# Shaping a nanobody against a bacterial DUF1330 protein

A proline, flanked by an arginine and an aspartate, marks the site where this nanobody is modelled on its target, a bacterial DUF1330 domain-containing protein. All structures and outcomes here are computed, and none rests on a binding measurement.

Target sequence: MPTLLIFHEVDDVEHWLKSPKREEVFGPLGITVRTFTDPAKSQRVGLIAEVPDLDAFQRVMASAEAAEAMKYDGVRPDTILMLVEP

Starting nanobody: EVQLVESGGGLVQPGRSLTLSCAASGFTFSSYVMGWYRQAPGKQRELVAAIYNVYPYYADSVKGRFTISRDNAKNSIYLQMNSLRPEDTALYYCAAKDFKRRGHYWGQGTQVTVSS

Predicted starting complex, target first:
């Protein structure tokens, strides 16, 4: 099962941490997520995601639902980086 | 080959409007984050606006004045710039980013000059 490292910035880290959107979007796909914040208290956040089906993940990430979740979470789309475990 | 070509820059008076365009080729346009950055002389390049799918994001300095849009059928993005101010004077760059990449692909830029 592929593991992803995801990094991005958000407008408000506390709002992002409390958001239900990651579970709403990713939960139906069987994706589990662990969240990380910057100890220097910047706007950078990180995620480790366990993704059973990378193709389904890619389809969801291209969807209007994912775009609306990013807006709610205050994700800065120009900062997103995703890396995959080989 | 990724190519980004900006157009629509020019000299305008304060309070007026311009529309910038960026035509893209060489990648699957709908899957990329597209954006506009600007660089004034002696300053760092800064984000103006980005758009992913239907989600636009704006720098605080341009909210309410600028609107980013995309047309996937034409592989293009636009920046409608209203109520222009002298501090908006800069070289404006179109940018494209997929999620797998830390950096951006850049256009060559189009100059916007706002002065009396």
């Amino acid at each position: 099962m592929p593991t992803l490292l995801i990094f991005h910035e958000v407008d408000d880290v506390e709002h992002w941490l409390k958001s239900p959107k990651r579970e709403e979007v990713f939960g139906p796909l069987g994706i589990t997520v662990r969240t990380f914040t910057d100890p220097a208290k910047s706007q950078r956040v990180g995620l480790i995601a366990e993704v059973p089906d990378l193709d389904a993940f890619q389809r969801v990430m291209a969807s209007a639902e994912a775009a609306e979740a990013m807006k709610y979470d205050g994700v800065r789309p120009d900062t997103i980086l995703m890396l995959v475990e080989p | 080959e990724v190519q980004l070509v900006e157009s629509g820059g020019g000299l305008v008076q304060p309070g007026r409007s311009l529309t910038l365009s960026c035509a893209a080729s060489g990648f699957t346009f709908s899957s990329y984050v597209m954006g506009w950055y600007r660089q004034a002389p002696g300053k760092q390049r800064e984000l103006v606006a980005a758009i992913y799918n239907v989600y636009p994001y704006y720098a605080d300095s341009v909210k309410g004045r600028f609107t980013i849009s995309r047309d996937n059928a034409k592989n293009s993005i636009y920046l409608q710039m209203n109520s222009l101010r002298p501090e908006d004077t800069a070289l404006y760059y179109c940018a494209a980013k997929d999620f797998k990449r830390r950096g951006h692909y850049w256009g060559q830029g189009t100059q916007v000059t706002v002065s009396s």

Residues are numbered sequentially along each chain, not by an antibody scheme. Each design is built on the running best and compared with it.

## Y55D and K97E

Is binding worse or better with Y55D and K97E? Far worse, by prediction. In CDR2, binder Y55 rests against target M70, K71 and P77 and hydrogen-bonds to the V75 backbone, while K97 in CDR3 lies against target D78. The variant has no reliable pose. Losing the ring or bringing an acid near D78 could each be responsible.

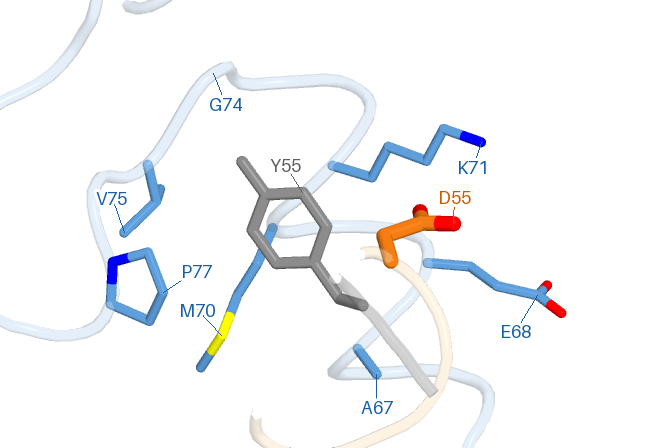
Y55D overlaid on the earlier pose near target M70, K71 and P77, with the old side chain gray, the new one orange and target residues blue. Only one of the repeated predictions is pictured each time, with dashes for its possible hydrogen bonds; some don't hold up in repeat predictions, and the text doesn't count them.

## A50W and Y57H

Do A50W and Y57H give better affinity than the running best has? No, much poorer predicted affinity. In CDR2, A50 grazes target P77 and D78, and Y57 hydrogen-bonds to target D11 and R76. Tryptophan may crowd the site and histidine may fall short of those partners, but no dependable pose emerges to check.

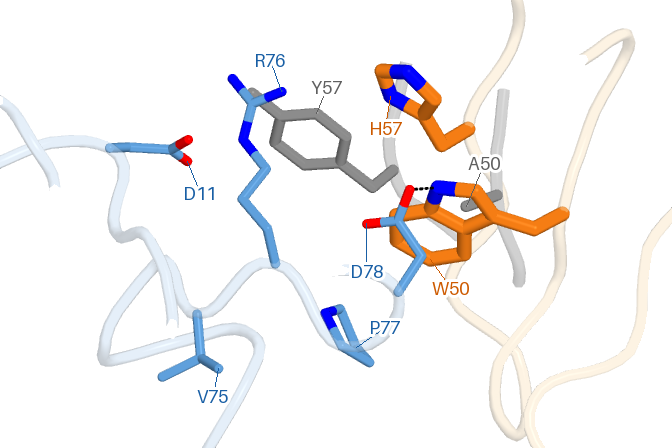
A50W and Y57H beside target D11, R76, P77 and D78.

## Y52F and Y57N

What's the binding outcome of Y52F and Y57N? A large predicted reduction. Binder Y52, in CDR2, touches target M70 and hydrogen-bonds to the M61 backbone. Its hydroxyl disappears together with the ring of binder Y57, so either loss may explain why the nanobody cannot be placed with confidence.

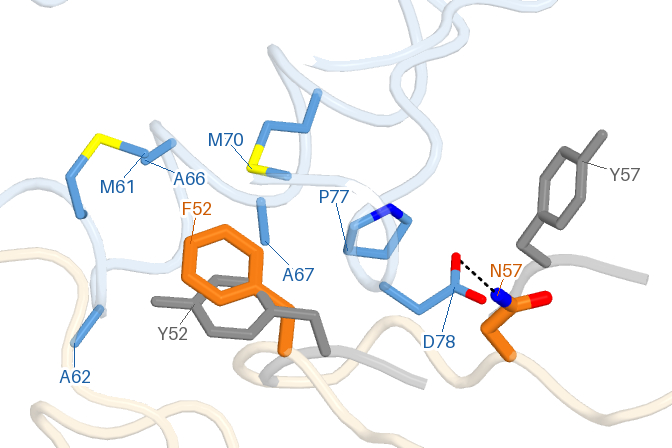
Y52F and Y57N with target M61, M70 and P77.

## V33T and V54T

Which direction does binding move with V33T and V54T? Sharply upward in the prediction, and both changes carry forward. In CDR1, T33 keeps valine's contact with target P77, adds a hydrogen bond to its backbone and reaches D78. In CDR2, T54 only brushes target A67, as valine does. Binder Y52 and Y55 also gain contacts with target P77 and V75, respectively. A hydroxyl on a valine-sized side chain at 33 is the likelier cause, though neither change is tested alone.

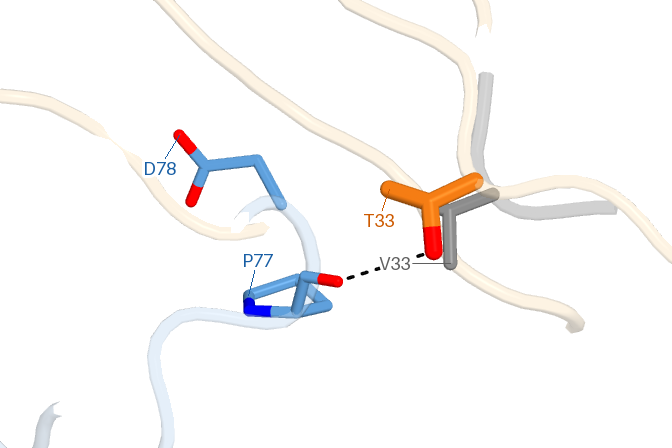
V33T next to target P77 and D78.

## Y55R and F99L

Would Y55R and F99L tighten or loosen the grip on the target? Loosen it greatly, the prediction says, leaving no trustworthy pose. In CDR3, F99 lies against target I80 and M82 and pairs backbones with M82. Leucine could keep that pairing, whereas arginine at binder position 55 replaces a well-packed ring with a positive charge near target K71.

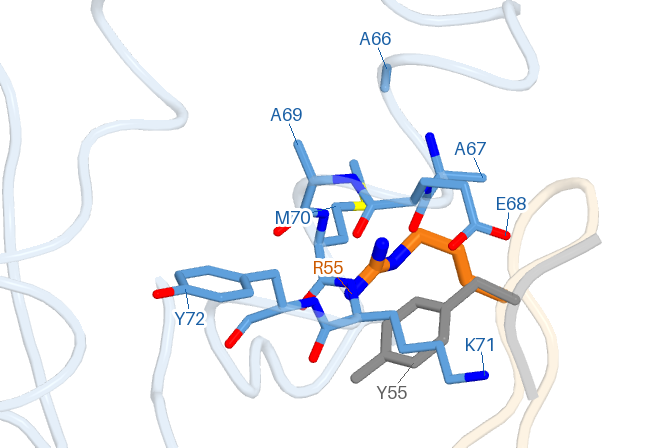
Y55R overlaid on the earlier pose near target A67, M70 and K71.

## N53D and Y55L

Do N53D and Y55L reduce binding? Yes, predicted binding falls steeply, and the pose is uncertain. In CDR2, N53 hydrogen-bonds to the backbone of target A62 and S63. Aspartate lacks its donor group, and leucine lacks the ring and hydroxyl of binder Y55, so both may contribute.

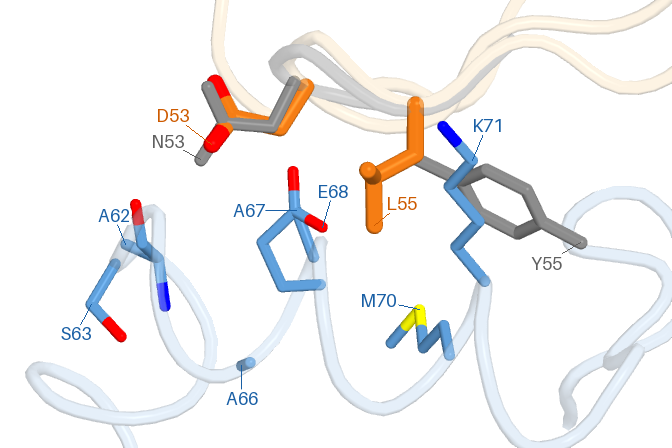
N53D and Y55L overlaid on the earlier pose by target A62, S63 and M70.

## N53V and Y55P

Is binding worse or better with N53V and Y55P? Much worse, as computed, with no convincing placement. Neither new side chain can hydrogen-bond to the target backbone as the old ones do, and proline may also distort CDR2.

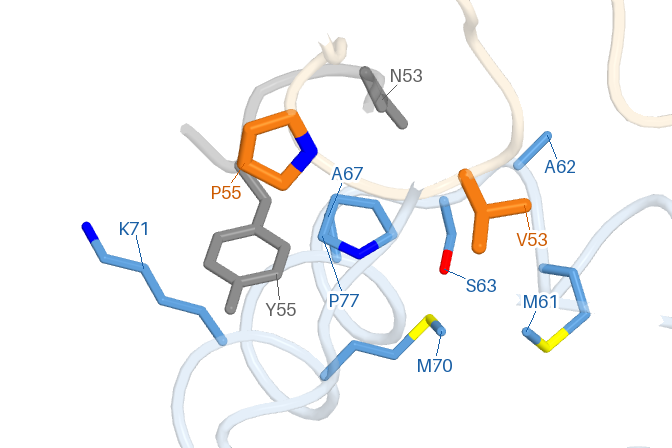
N53V and Y55P facing target A62, S63, M70 and K71.

## S31K and R102P

Do S31K and R102P give better affinity than the running best has? No, predicted affinity is about equal, and neither is kept. Position 31 in CDR1 makes no lasting contact as either residue, and position 102 in CDR3 only skims target L81 before and after. Binder Y52 loses its contact with target P77 at no evident cost.

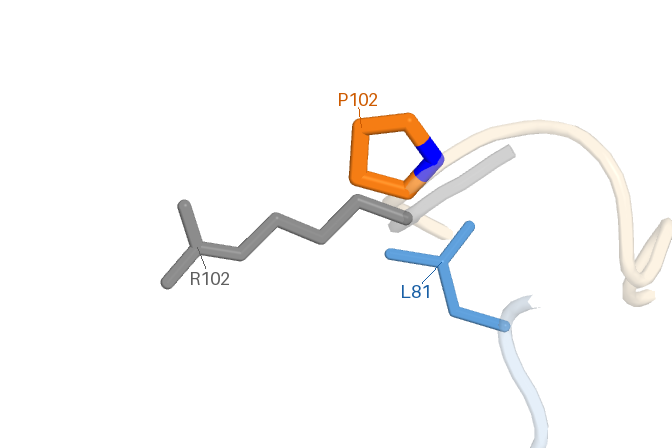
R102P beside target L81.

## T54L

What's the binding outcome of T54L? A predicted improvement, which joins the running best. Where threonine hardly reaches target A67, the longer leucine settles against S63 and A64, plausibly burying more surface. Its neighbours adjust: binder N53 trades a backbone hydrogen bond at target A62 for one at M61, and binder Y55 gains one at target M70. Binder Y52 loses its bond to target M61 and its contact with P77.

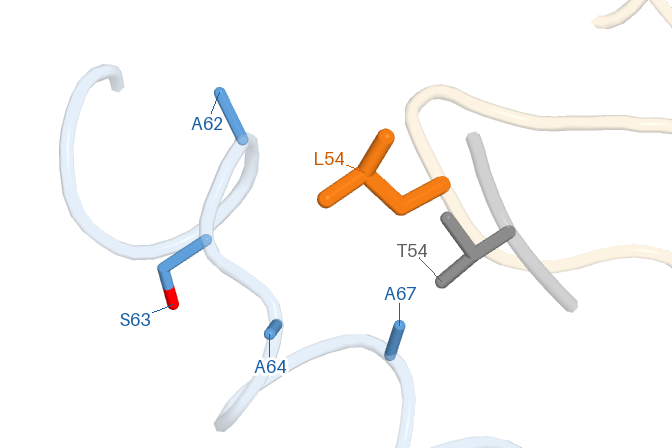
T54L among target A62, S63, A64 and A67.

## Y55F and F99L

Which direction does binding move with Y55F and F99L? Far downward in the model, with no reliable pose. Binder Y55 now hydrogen-bonds to the backbone of target M70 and V75. Phenylalanine keeps the ring but drops the hydroxyl, which suggests those bonds matter, although F99L clouds the comparison.

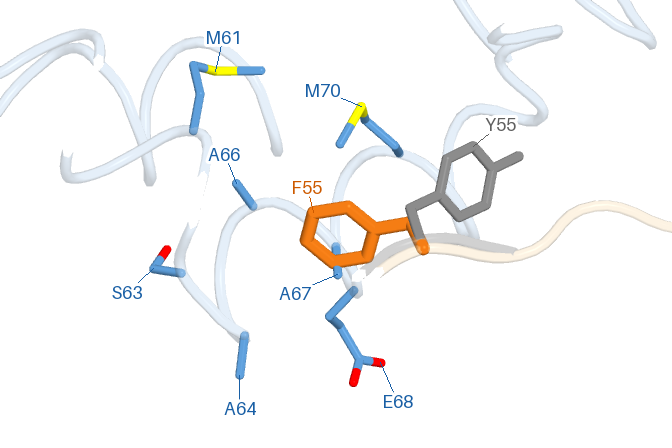
Y55F overlaid on the earlier pose near target A67 and M70.

## K100W

Would K100W tighten or loosen the grip? Neither, by prediction, so lysine stays. In CDR3, K100 has only glancing contact with target L81, M82 and L83. Tryptophan lies against target L4, M82 and L83, and binder L47 picks up target R76. The contacts do not explain why this extra packing brings no gain.

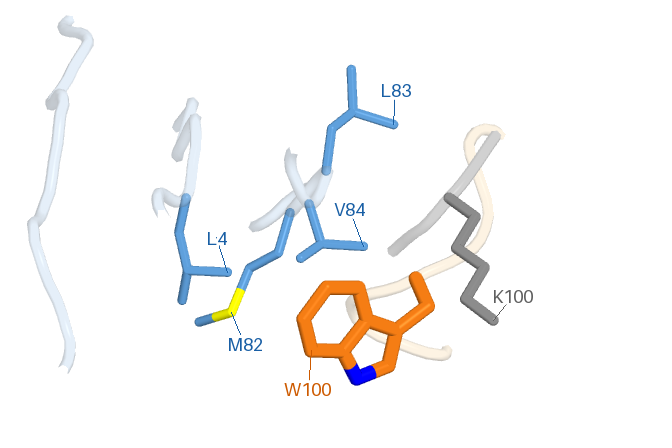
K100W with target L4, M82 and L83.

## Y52L

Does Y52L reduce binding? Yes, it severely reduces predicted binding. Binder Y52 leans on target M70, and this change alone leaves the nanobody without a credible pose. Aromatic rings pair well with methionine, and leucine probably lacks the reach and flat face to substitute.

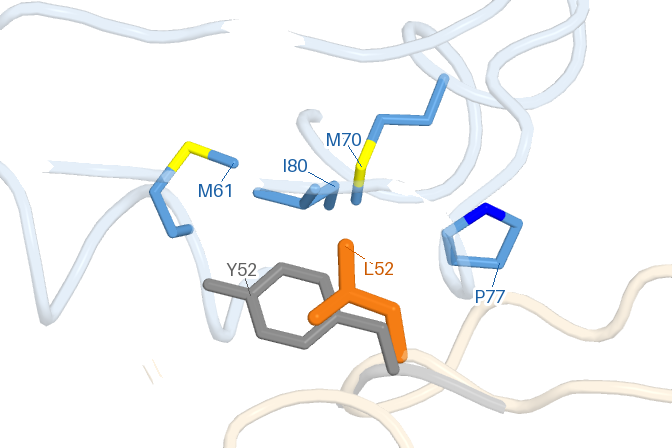
Y52L overlaid on the earlier pose by target M61, M70 and P77.

## A50N

Is binding worse or better with A50N? Far worse, the model predicts. Asparagine presses on target P77, which alanine only grazes, and binder Y52 gains target I80. However, framework residue L47 loses target D78, and binder F99 loses target I80. Extra bulk here seems to push the surrounding interface out of place.

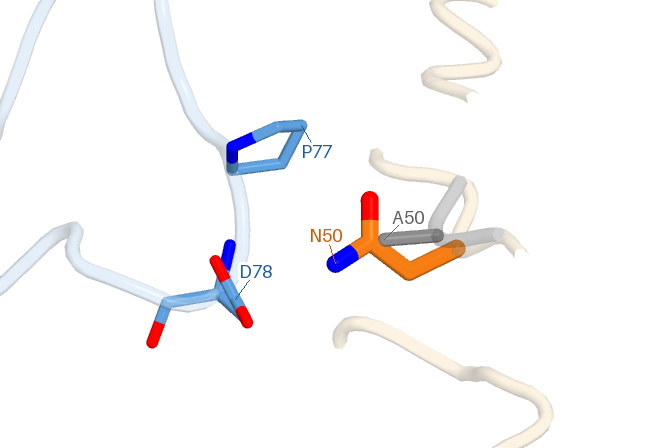
A50N beside target P77 and D78.

## Y52W and Y57Q

Do Y52W and Y57Q give better affinity than the running best has? No, expected affinity is much poorer, and the pose is unresolved. Tryptophan may be too large where binder Y52 meets target M70. Glutamine may fail to cover target D11, V75, R76 and P77 as the ring of binder Y57 does.

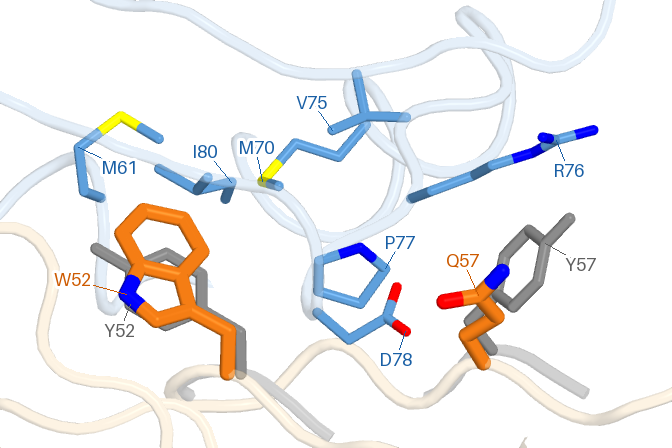
Y52W and Y57Q near target M70, V75, R76 and P77.

## F99L and R102L

What's the binding outcome of F99L and R102L? An improvement in predicted binding, and both are carried forward. Binder L99 keeps phenylalanine's contacts with target I80 and M82, including the backbone pairing. Binder L102 removes a positive charge near target R44 and nestles against L81. Less repulsion and more hydrophobic contact could explain the gain, though the two changes are not separated. Since leucine fits at 99, the earlier losses involving F99L probably stem from replacing binder Y55.

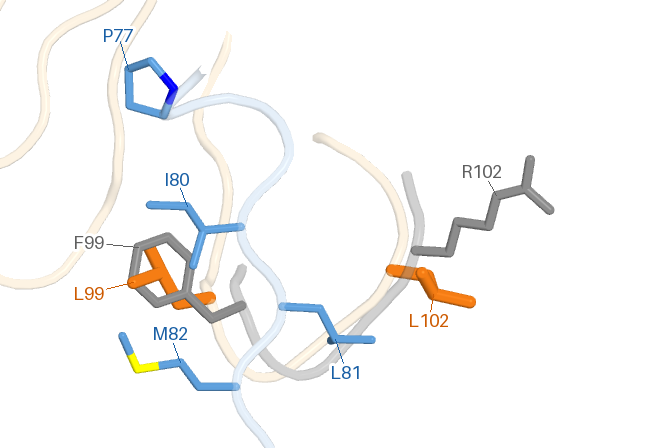
F99L and R102L along target I80, L81 and M82.

## Y55W and L102D

Which direction does binding move with Y55W and L102D? Steeply downward, as computed, with no dependable placement. Tryptophan is unlikely to reproduce tyrosine's hydrogen bonds to the target backbone, and aspartate brings a charge to hydrophobic target L81. Either could do the damage.

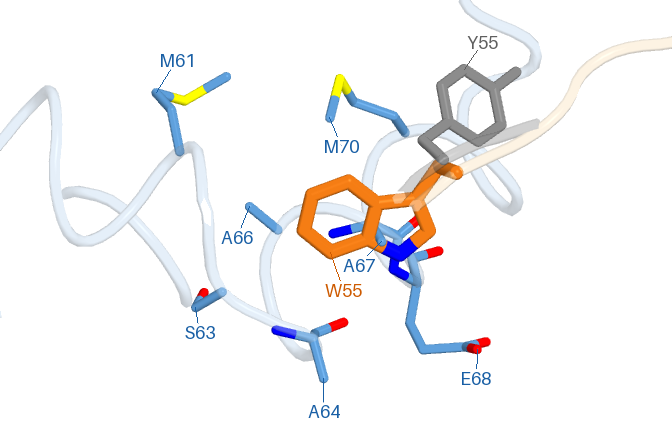
Y55W overlaid on the earlier pose near target A64, A67 and M70.

## L102W

Would L102W tighten or loosen the grip? Likely neither: predicted binding holds, and leucine stays. Both side chains rest on target L81, so the larger one appears to add little.

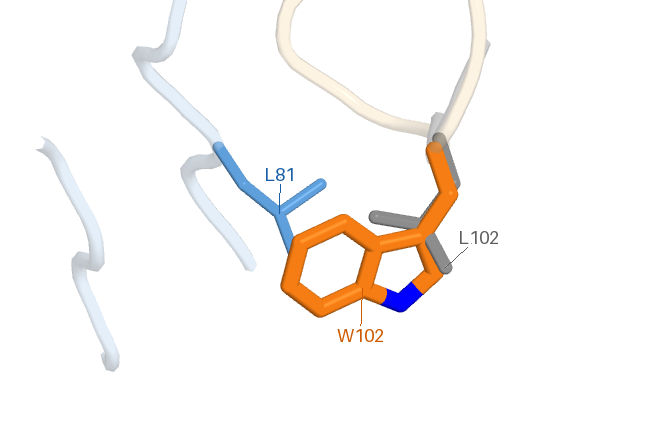
L102W against target L81.

## What does this target want from a binder?

The best design overall carries V33T, V54L (by way of threonine), F99L and R102L. It has a confidently modelled interface and is predicted to bind far better than the start.

Final nanobody: EVQLVESGGGLVQPGRSLTLSCAASGFTFSSYTMGWYRQAPGKQRELVAAIYNLYPYYADSVKGRFTISRDNAKNSIYLQMNSLRPEDTALYYCAAKDLKRLGHYWGQGTQVTVSS

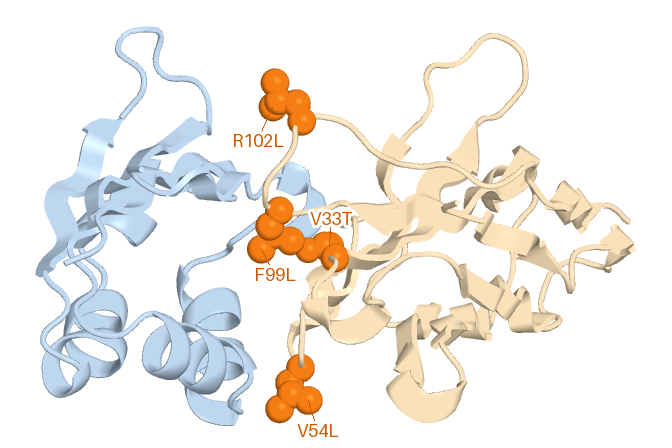
The whole final complex, with the target pale blue, the binder pale orange and side chains that differ from the start as orange spheres.

The predictions favor a core of CDR2 tyrosines: Y52 on target M70, Y55 bonded to the backbone of target M70 and V75, and Y57 across target D11, R76 and P77. Every design that replaces one fares far worse, though only Y52 is changed alone.

Around that core, they favor polar side chains that hydrogen-bond to the target. Binder T33, N53, K97 and H104 meet the backbone of target P77, M61, I80 and D78, respectively, while framework Y37 bonds to target D78 and L47 lies against it. Leucine suits binder position 54 against target A64, and positions 99 and 102 along target I80 to M82.

The predictions argue against enlarging binder A50 and, less certainly because those changes come in pairs, against acids at 53, 55, 97 and 102. Tryptophan at 100 or 102 is tolerated but brings no predicted benefit.